User: The target is holo-[acyl-carrier-protein] synthase from Verrucomicrobiota.

Target sequence: MDAISLPFKGPVLGIGVDIVSVSRIRELIERQGERFLNRVYTKAELEYCSKFKDPSERFAARFAAKEAVAKAFSTGIGEHLNWTSVGVVSGERGQPEVELDEKGKLLLYQVGGEHVAISLSHTEDSAIAFAVVVG

Starting nanobody, numbered sequentially along its chain: EVQLVESGGGLVQPGRSLTLSCAASGFTVSTSRLGWYRQAPGKQRELVAAISRTNTYIADSVKGRFTISRDNAKNSIYLQMNSLRPEDTALYYCARESRVGGEMIPDVWGQGTQVTVSS

In silico complex, binder last:
């Protein structure tokens, strides 16, 4: 039996958590439609979530992930990190992982980080994301 | 003594390629954070590519044309520059970044190697 090994090693440089109301995300999608979706989500996230009849839980979790990552960097969404700079993708075993655009990669490099890890969970009412920047 | 020594610069025609080398001594590149910077006449020095323990970064202005790599056995990093353009003309520097007072700051610089792209 192979030894269990985590995918990253190094000091924790930052952590972030965010909780998002699923109904609030649903309301934003209903009111703003593609304007909200294209502003916040990557093309890959839109393609993935659109496969589901009611994708609001998945969009809420990804919204929370972007906020959690921004908090882990201590920058917020703004000058150093856009909404679409943080993309949630599926790993080899289906687990959520972070893909950064070039702005996000620069920020990760500048803070001395090597990896951003996330964990997501949701209920019908709320979505939560936890993020760690590892050096 | 910690040192970075660049080489590989020169005069080349547009569309051609060059490989810059940065040899490090006094520390290990495989566990370090190193970047390639360039400074054109009258311009600010800018980061064009960087490599860390597990990641790379390439600036948008050179993405698709430049790549960065590391050879741990030679304790060196490289900048492969393809499809060179006149606007790539600059003095190219290798730098190591370290955490100083909670900030990641270039703390060691090489002397630089000139790249001139001209017909």
């Amino acid at each position: 039996m192979d030894a269990i090994s985590l995918p990253f090693k190094g000091p924790v440089l930052g952590i972030g958590v965010d909780i998002v109301s699923v109904s609030r995300i649903r309301e934003l999608i209903e009111r703003q439609g593609e304007r909200f979706l294209n502003r916040v989500y990557t093309k890959a996230e839109l393609e993935y979530c659109s496969k589901f009849k009611d994708p609001s839980e998945r969009f809420a979790a990804r919204f929370a992930a972007k906020e959690a990552v921004a908090k882990a960097f201590s920058t917020g969404i703004g000058e150093h990190l856009n909404w679409t700079s943080v993309g949630v993708v599926s790993g080899e075993r289906g687990q959520p992982e972070v893909e950064l655009d070039e702005k996000g990669k620069l920020l990760l490099y500048q803070v001395g980080g090597e990896h951003v890890a996330i964990s997501l969970s949701h209920t019908e009412d709320s979505a939560i994301a936890f993020a760690v920047v590892v050096g | 003594e910690v040192q970075l020594v660049e080489s590989g610069g020169g005069l080349v025609q547009p569309g051609r390629s060059l490989t810059l080398s940065c040899a490090a001594s006094g520390f290990t590149v495989s566990t370090s954070r190193l970047g390639w910077y360039r400074q054109a006449p009258g311009k600010q020095r800018e980061l064009v590519a960087a490599i860390s323990r597990t990641n790379t970064y390439i600036a948008d202005s050179v993405k698709g044309r430049f790549t960065i790599s590391r050879d741990n056995a030679k304790n060196s990093i490289y900048l492969q520059m393809n499809s060179l353009r006149p606007e790539d003309t600059a003095l190219y520097y290798c730098a190591r970044e370290s955490r100083v007072g909670g900030e990641m700051i270039p703390d060691v610089w090489g002397q630089g190697t000139q790249v001139t792209v001209s017909s």

Model: All structures and outcomes here are model predictions, not experimental measurements.

User: What does R53H+I58L do? In the binder's CDR2, R53 rests against target E114 and hydrogen-bonds to the target backbone at K9 and G135, while I58 grazes target E102.

Model: Predicted affinity falls. The variant has no reliable modelled placement, so its contacts are unknown. Histidine may be too short to replace arginine's hydrogen bonds, but either change could be responsible.

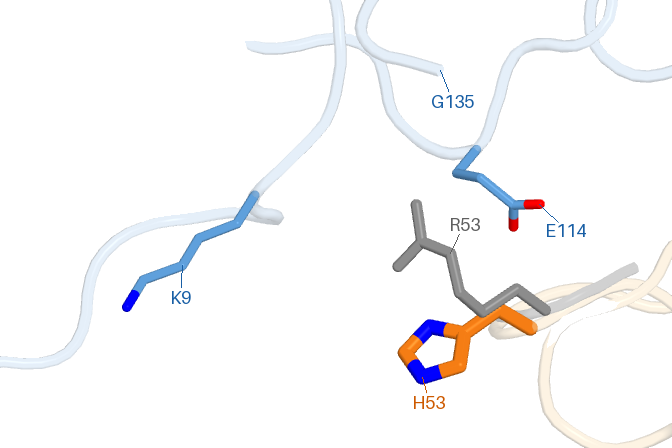
R53H near target K9, E114 and G135, with the old side chain gray, the new one orange and target residues blue. Only one of the repeated predictions is pictured each time, with dashes for its possible hydrogen bonds; the text counts only contacts that most of the models share.

User: How about S52K+M104Y? Binder S52 hydrogen-bonds to target E114, and M104 in CDR3 lies across target Q110, V111 and G112.

Model: This is a poorer predicted binder than the start, and its position on the target is uncertain. Both replacements are bulkier, so crowding is possible at either site.

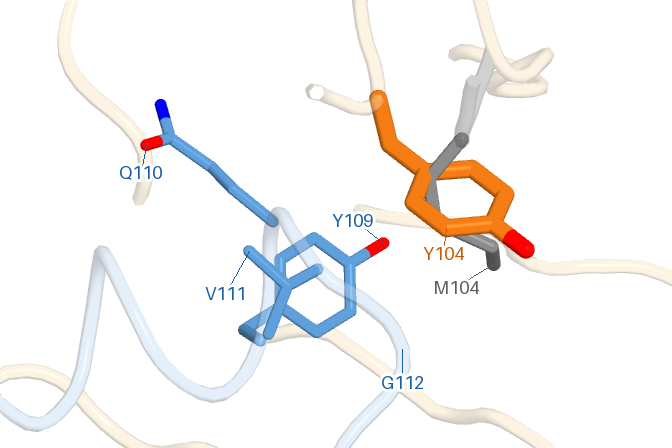
M104Y beside target Y109, Q110, V111 and G112.

User: And R53K alone, replacing the arginine that reaches target K9, E114 and G135?

Model: The modelled interaction gets weaker, with no dependable bound arrangement. Lysine keeps the positive charge, which suggests that arginine's reach or its broad hydrogen-bonding tip matters here.

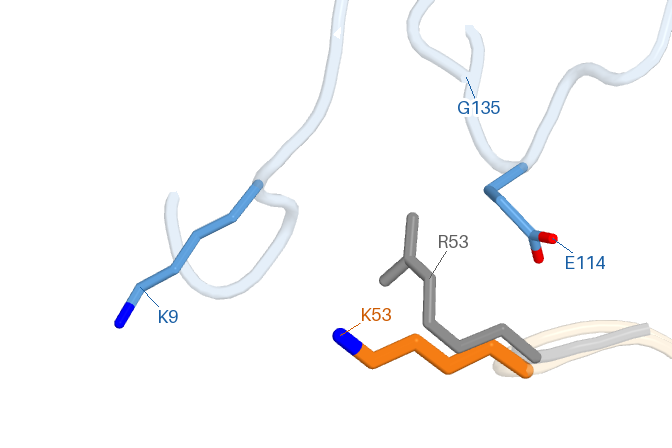
R53K with target K9, E114 and G135.

User: What about L34Y+T54Y? L34 in CDR1 only brushes target Y109, while T54 in CDR2 hydrogen-bonds to both the side chain and backbone of target E114.

Model: The predicted effect is negative, and the new contacts cannot be trusted. Tyrosine may hold its hydroxyl too far out to stand in for threonine, though L34Y could also contribute.

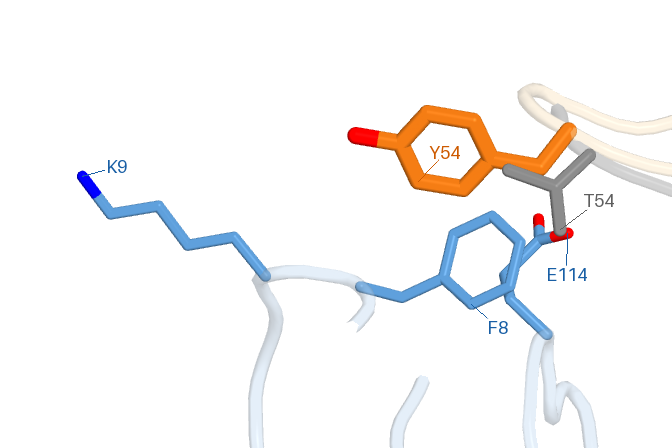
T54Y near target F8, K9 and E114.

User: S52D+R53I alters two binder residues that contact target E114. What follows?

Model: The pair is predicted to be deleterious, and no convincing complex emerges. Aspartate could repel the target glutamate, and isoleucine cannot make arginine's side-chain hydrogen bonds.

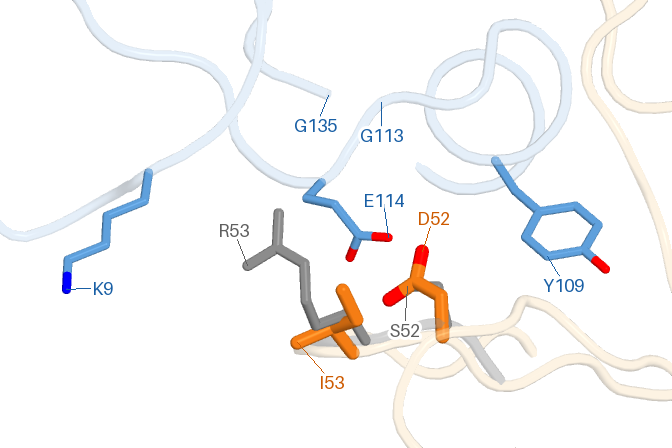
S52D+R53I laid onto the earlier design's pose, with target K9, Y109, G113, E114 and G135.

User: How does S52K+M104F fare? It replaces the serine bonded to target E114 and the methionine covering target Q110 through G112.

Model: Predicted affinity falls, so the start remains the working design. The binding geometry is again unresolved. Both variants containing S52K lose ground, but each also puts a ring at binder position 104, so the causes stay entangled.

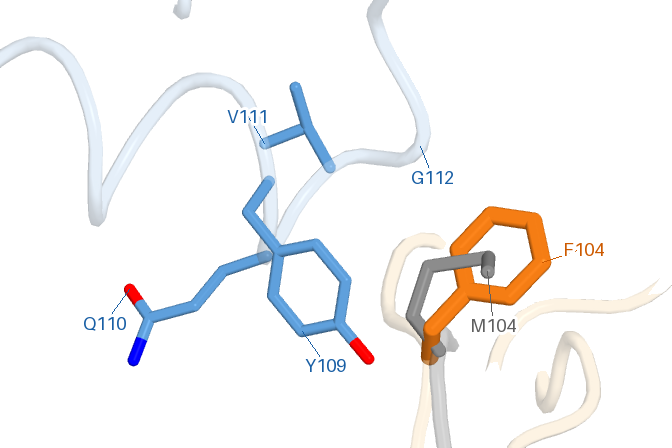
M104F beside target Y109, Q110, V111 and G112.

User: What happens with R33F? In CDR1, R33 forms a salt bridge with target E114, lies against target Y109 and G112, and hydrogen-bonds to the target backbone at Y109 and G113.

Model: Predicted affinity rises sharply, and this becomes the working design. F33 gives up those polar bonds and settles against target Y109, G112 and E114. A flat ring probably suits the surface offered by a tyrosine and a glycine. Elsewhere, the binder's backbone gains hydrogen bonds from I58 to target E102 and from M104 to the backbone of target Q110, while R53 loses its bond to target G135.

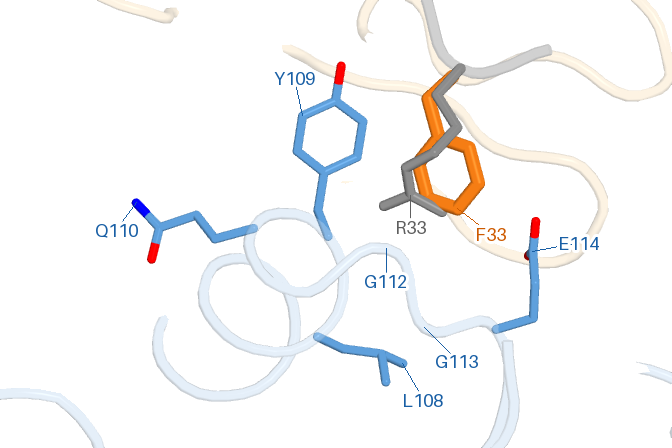
R33F among target L108, Y109, Q110, G112, G113 and E114.

User: And adding N55Q+R99Y? Binder N55 hydrogen-bonds to the backbone of target E114. R99 in CDR3 does likewise at target V111 and leans on target L13.

Model: The result is a poorer predicted binder. Q55 keeps the backbone bond and adds contact with target L108, and binder M104 meets target Y109. Y99 touches V111 but lacks arginine's hydrogen bond and L13 contact, a loss that may outweigh the gains, although neither change is isolated.

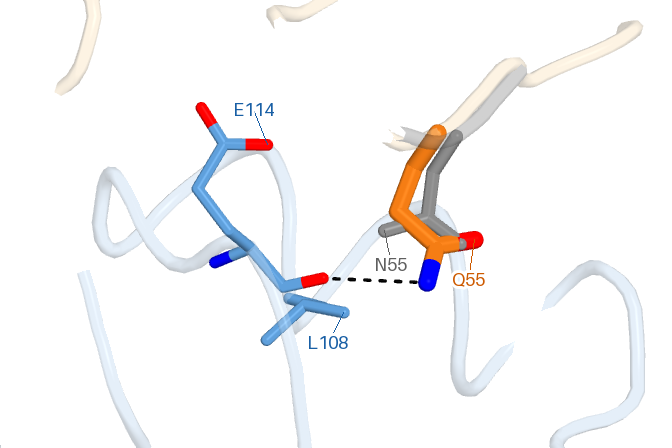
N55Q with target L108 and E114.

User: What about A50W+E103L? A50 in CDR2 sits against target Y109, and E103 in CDR3 skims target Q110.

Model: The modelled interaction gets much weaker. W50 still meets Y109, but binder F33 and E97 no longer nestle against it, and I58 loses its bond to target E102, though R53 regains target G135. L103 hardly reaches Q110. The bulky tryptophan plausibly disrupts the fit around Y109, but the leucine's share is unknown.

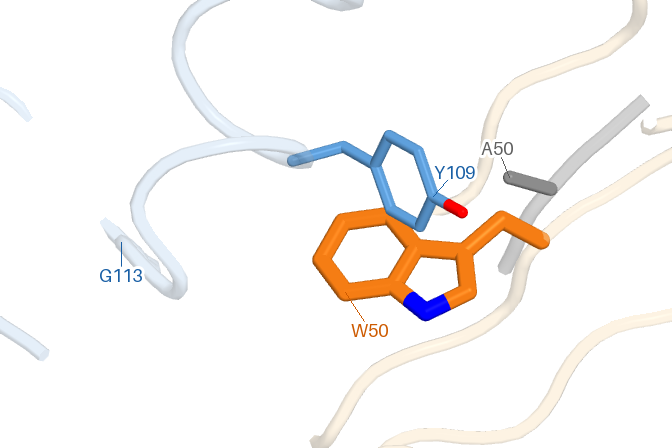
A50W near target Y109 and G113.

User: How does E97A+S98R do in CDR3? E97 presses against target Y109 and hydrogen-bonds to it, while S98 has no lasting target contact.

Model: The predicted effect is positive, and both changes join R33F in the working design. A97 only grazes Y109, R98 finds no steady partner, and the binder's framework L47 now rests against Y109. Removing a charged group beside that ring may help, or R98 may influence the loop's shape; the two cannot be separated.

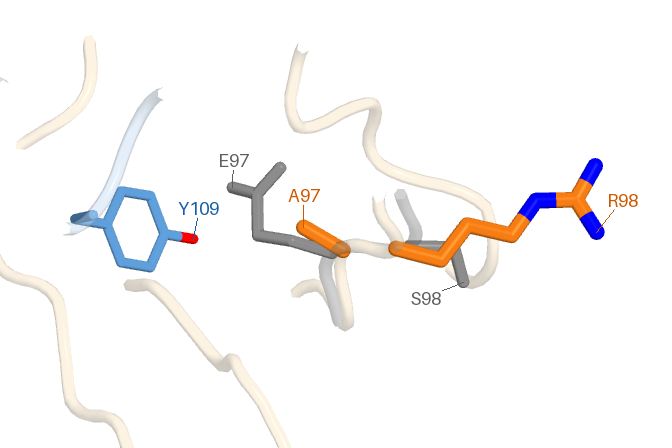
E97A+S98R with target Y109.

User: What does F33H do to the binder ring lying over target Y109, G112, G113 and E114?

Model: Predicted affinity falls. H33 stays against Y109 and G112 and hydrogen-bonds to E114, and binder R53 recovers its bond to target G135. The larger, nonpolar phenyl ring seems to be worth more than these added polar bonds.

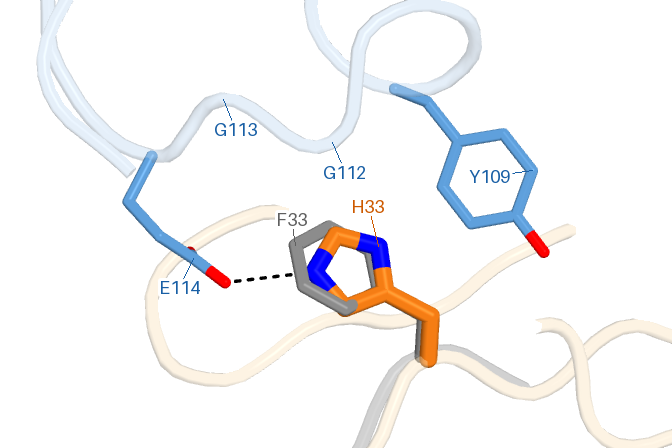
F33H against target Y109, G112, G113 and E114.

User: And S32A, at a CDR1 residue with no consistent target contact?

Model: It is predicted to be neutral and is not carried forward. A32 also stays clear of the target, so the serine hydroxyl appears dispensable.

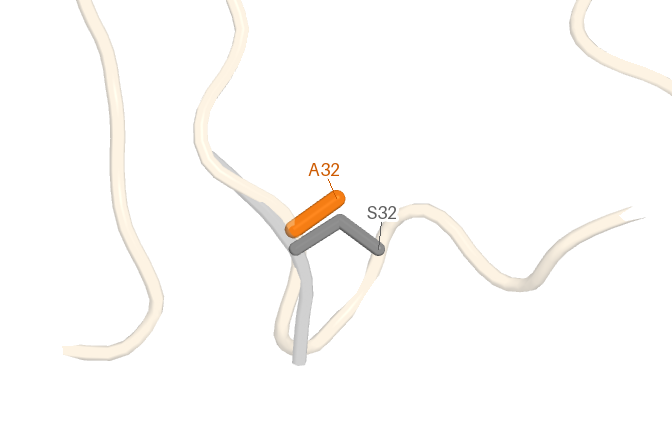
S32A, with no target residue close enough to draw.

User: What about T56I+E103K? Binder T56 lightly brushes target E102 and K105, and binder E103 just reaches target Q110.

Model: Predicted affinity is about the same, and the working design stands. I56 and K103 remain just as marginal, which probably explains why their different chemistry matters little.

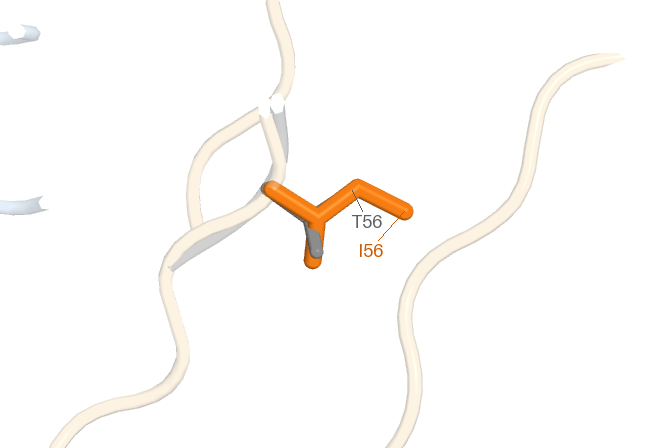
T56I, with no target residue near enough to show.

User: How does F33K+T54H fare? Binder F33 covers target Y109 and G112 through E114, and T54 hydrogen-bonds to E114's side chain and backbone.

Model: The pair is predicted to be strongly deleterious. K33 forms a salt bridge with E114 but leaves Y109, and H54 keeps only the bond made by its own backbone. Binder R53 regains target G135. Losing the ring, the threonine hydroxyl or both likely costs more than the charge pair returns.

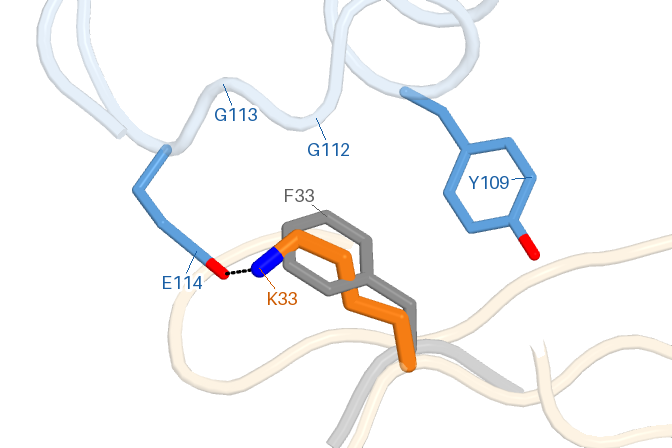
F33K with target Y109, G112, G113 and E114.

User: And R53I+R99F? Binder R53 lies against target E114 and bonds to it through its backbone, while R99 contacts target L13 and the backbone of V111.

Model: Predicted affinity falls steeply, and the variant cannot be placed with confidence. Neither new side chain can donate hydrogen bonds, and the lost positive charge may also matter, but these explanations are tentative.

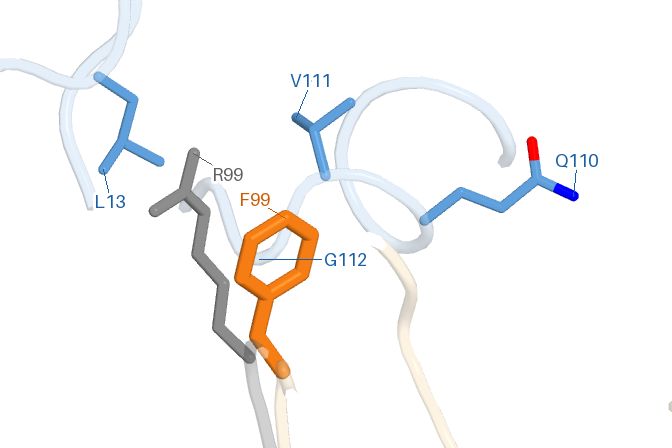
R99F near target L13, Q110, V111 and G112.

User: What does A50M do alone, where the binder's alanine meets target Y109?

Model: The modelled interaction gets weaker. M50 touches Y109, but binder L47 loses its contact there. As with the tryptophan variant, a larger residue at position 50 seems to crowd its neighbors away from the tyrosine.

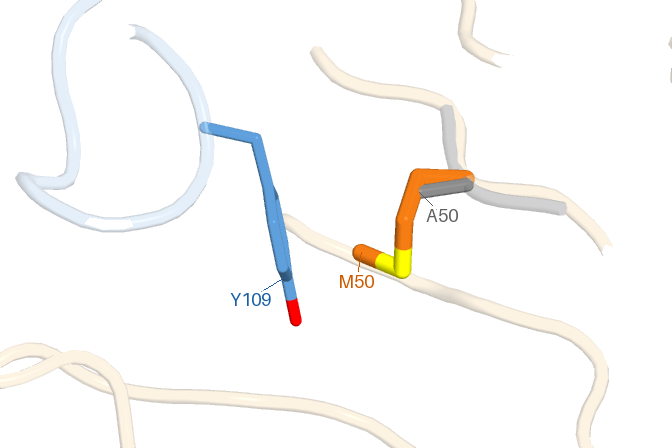
A50M beside target Y109.

User: What about S32A+E103M? Binder S32 has no stable target contact, and E103 only skims target Q110.

Model: This is a better predicted binder and becomes the working design. M103 lies snugly against Q110 and A32 stays out of contact, while binder L47 and R99 lose touch with target Y109 and L13, respectively. Since S32A alone is neutral, E103M likely supplies the gain. Its flexible, nonpolar chain may fit along Q110, which glutamate, leucine and lysine only graze.

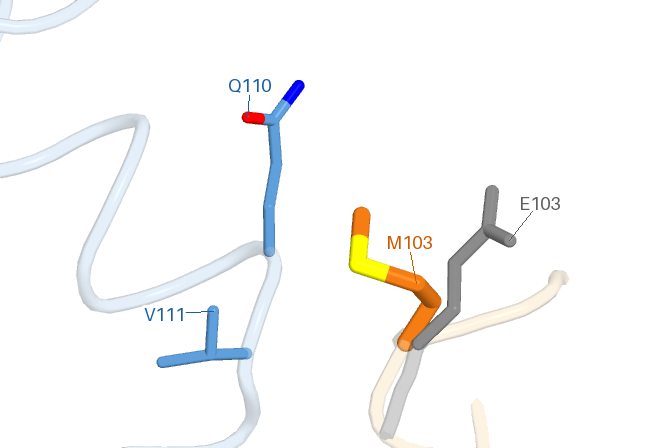
E103M with target Q110 and V111.

User: Which design is best overall, and what does this target want from a binder?

Model: The best carries S32A+R33F+E97A+S98R+E103M. Its predicted affinity is far above the start's, and its modelled interface is moderately confident.

Final sequence: EVQLVESGGGLVQPGRSLTLSCAASGFTVSTAFLGWYRQAPGKQRELVAAISRTNTYIADSVKGRFTISRDNAKNSIYLQMNSLRPEDTALYYCARARRVGGMMIPDVWGQGTQVTVSS

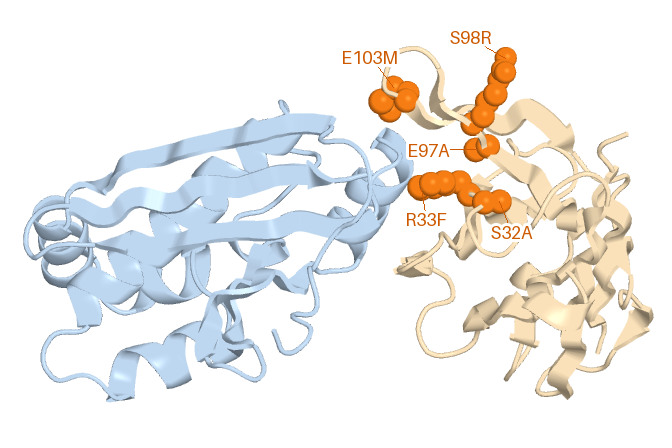
The final complex, with the target pale blue, the binder pale orange and side chains that differ from the start as orange spheres.

The predictions favor a nonpolar aromatic ring at binder position 33, covering target Y109 and G112, with a small alanine at 50 leaving room around the tyrosine. Alanine at 97 is favored together with arginine at 98.

Around target E114, they favor keeping the hydrogen bonds of binder S52, R53, T54 and N55. In CDR3, R99 holds the backbone of target V111, and methionines at 103 and 104 lie against target Q110. Binder Y57, I58 and K63 complete the interface at target E102.

The predictions disfavor charged or polar residues at binder position 33, bulk at 50 and even a conservative lysine at 53. Variants altering 52, 54, 55, 99 or 104 also fare worse, though always as paired changes. An added hydrogen bond or salt bridge is not enough to raise predicted affinity when it comes at the expense of the phenyl ring beside target Y109.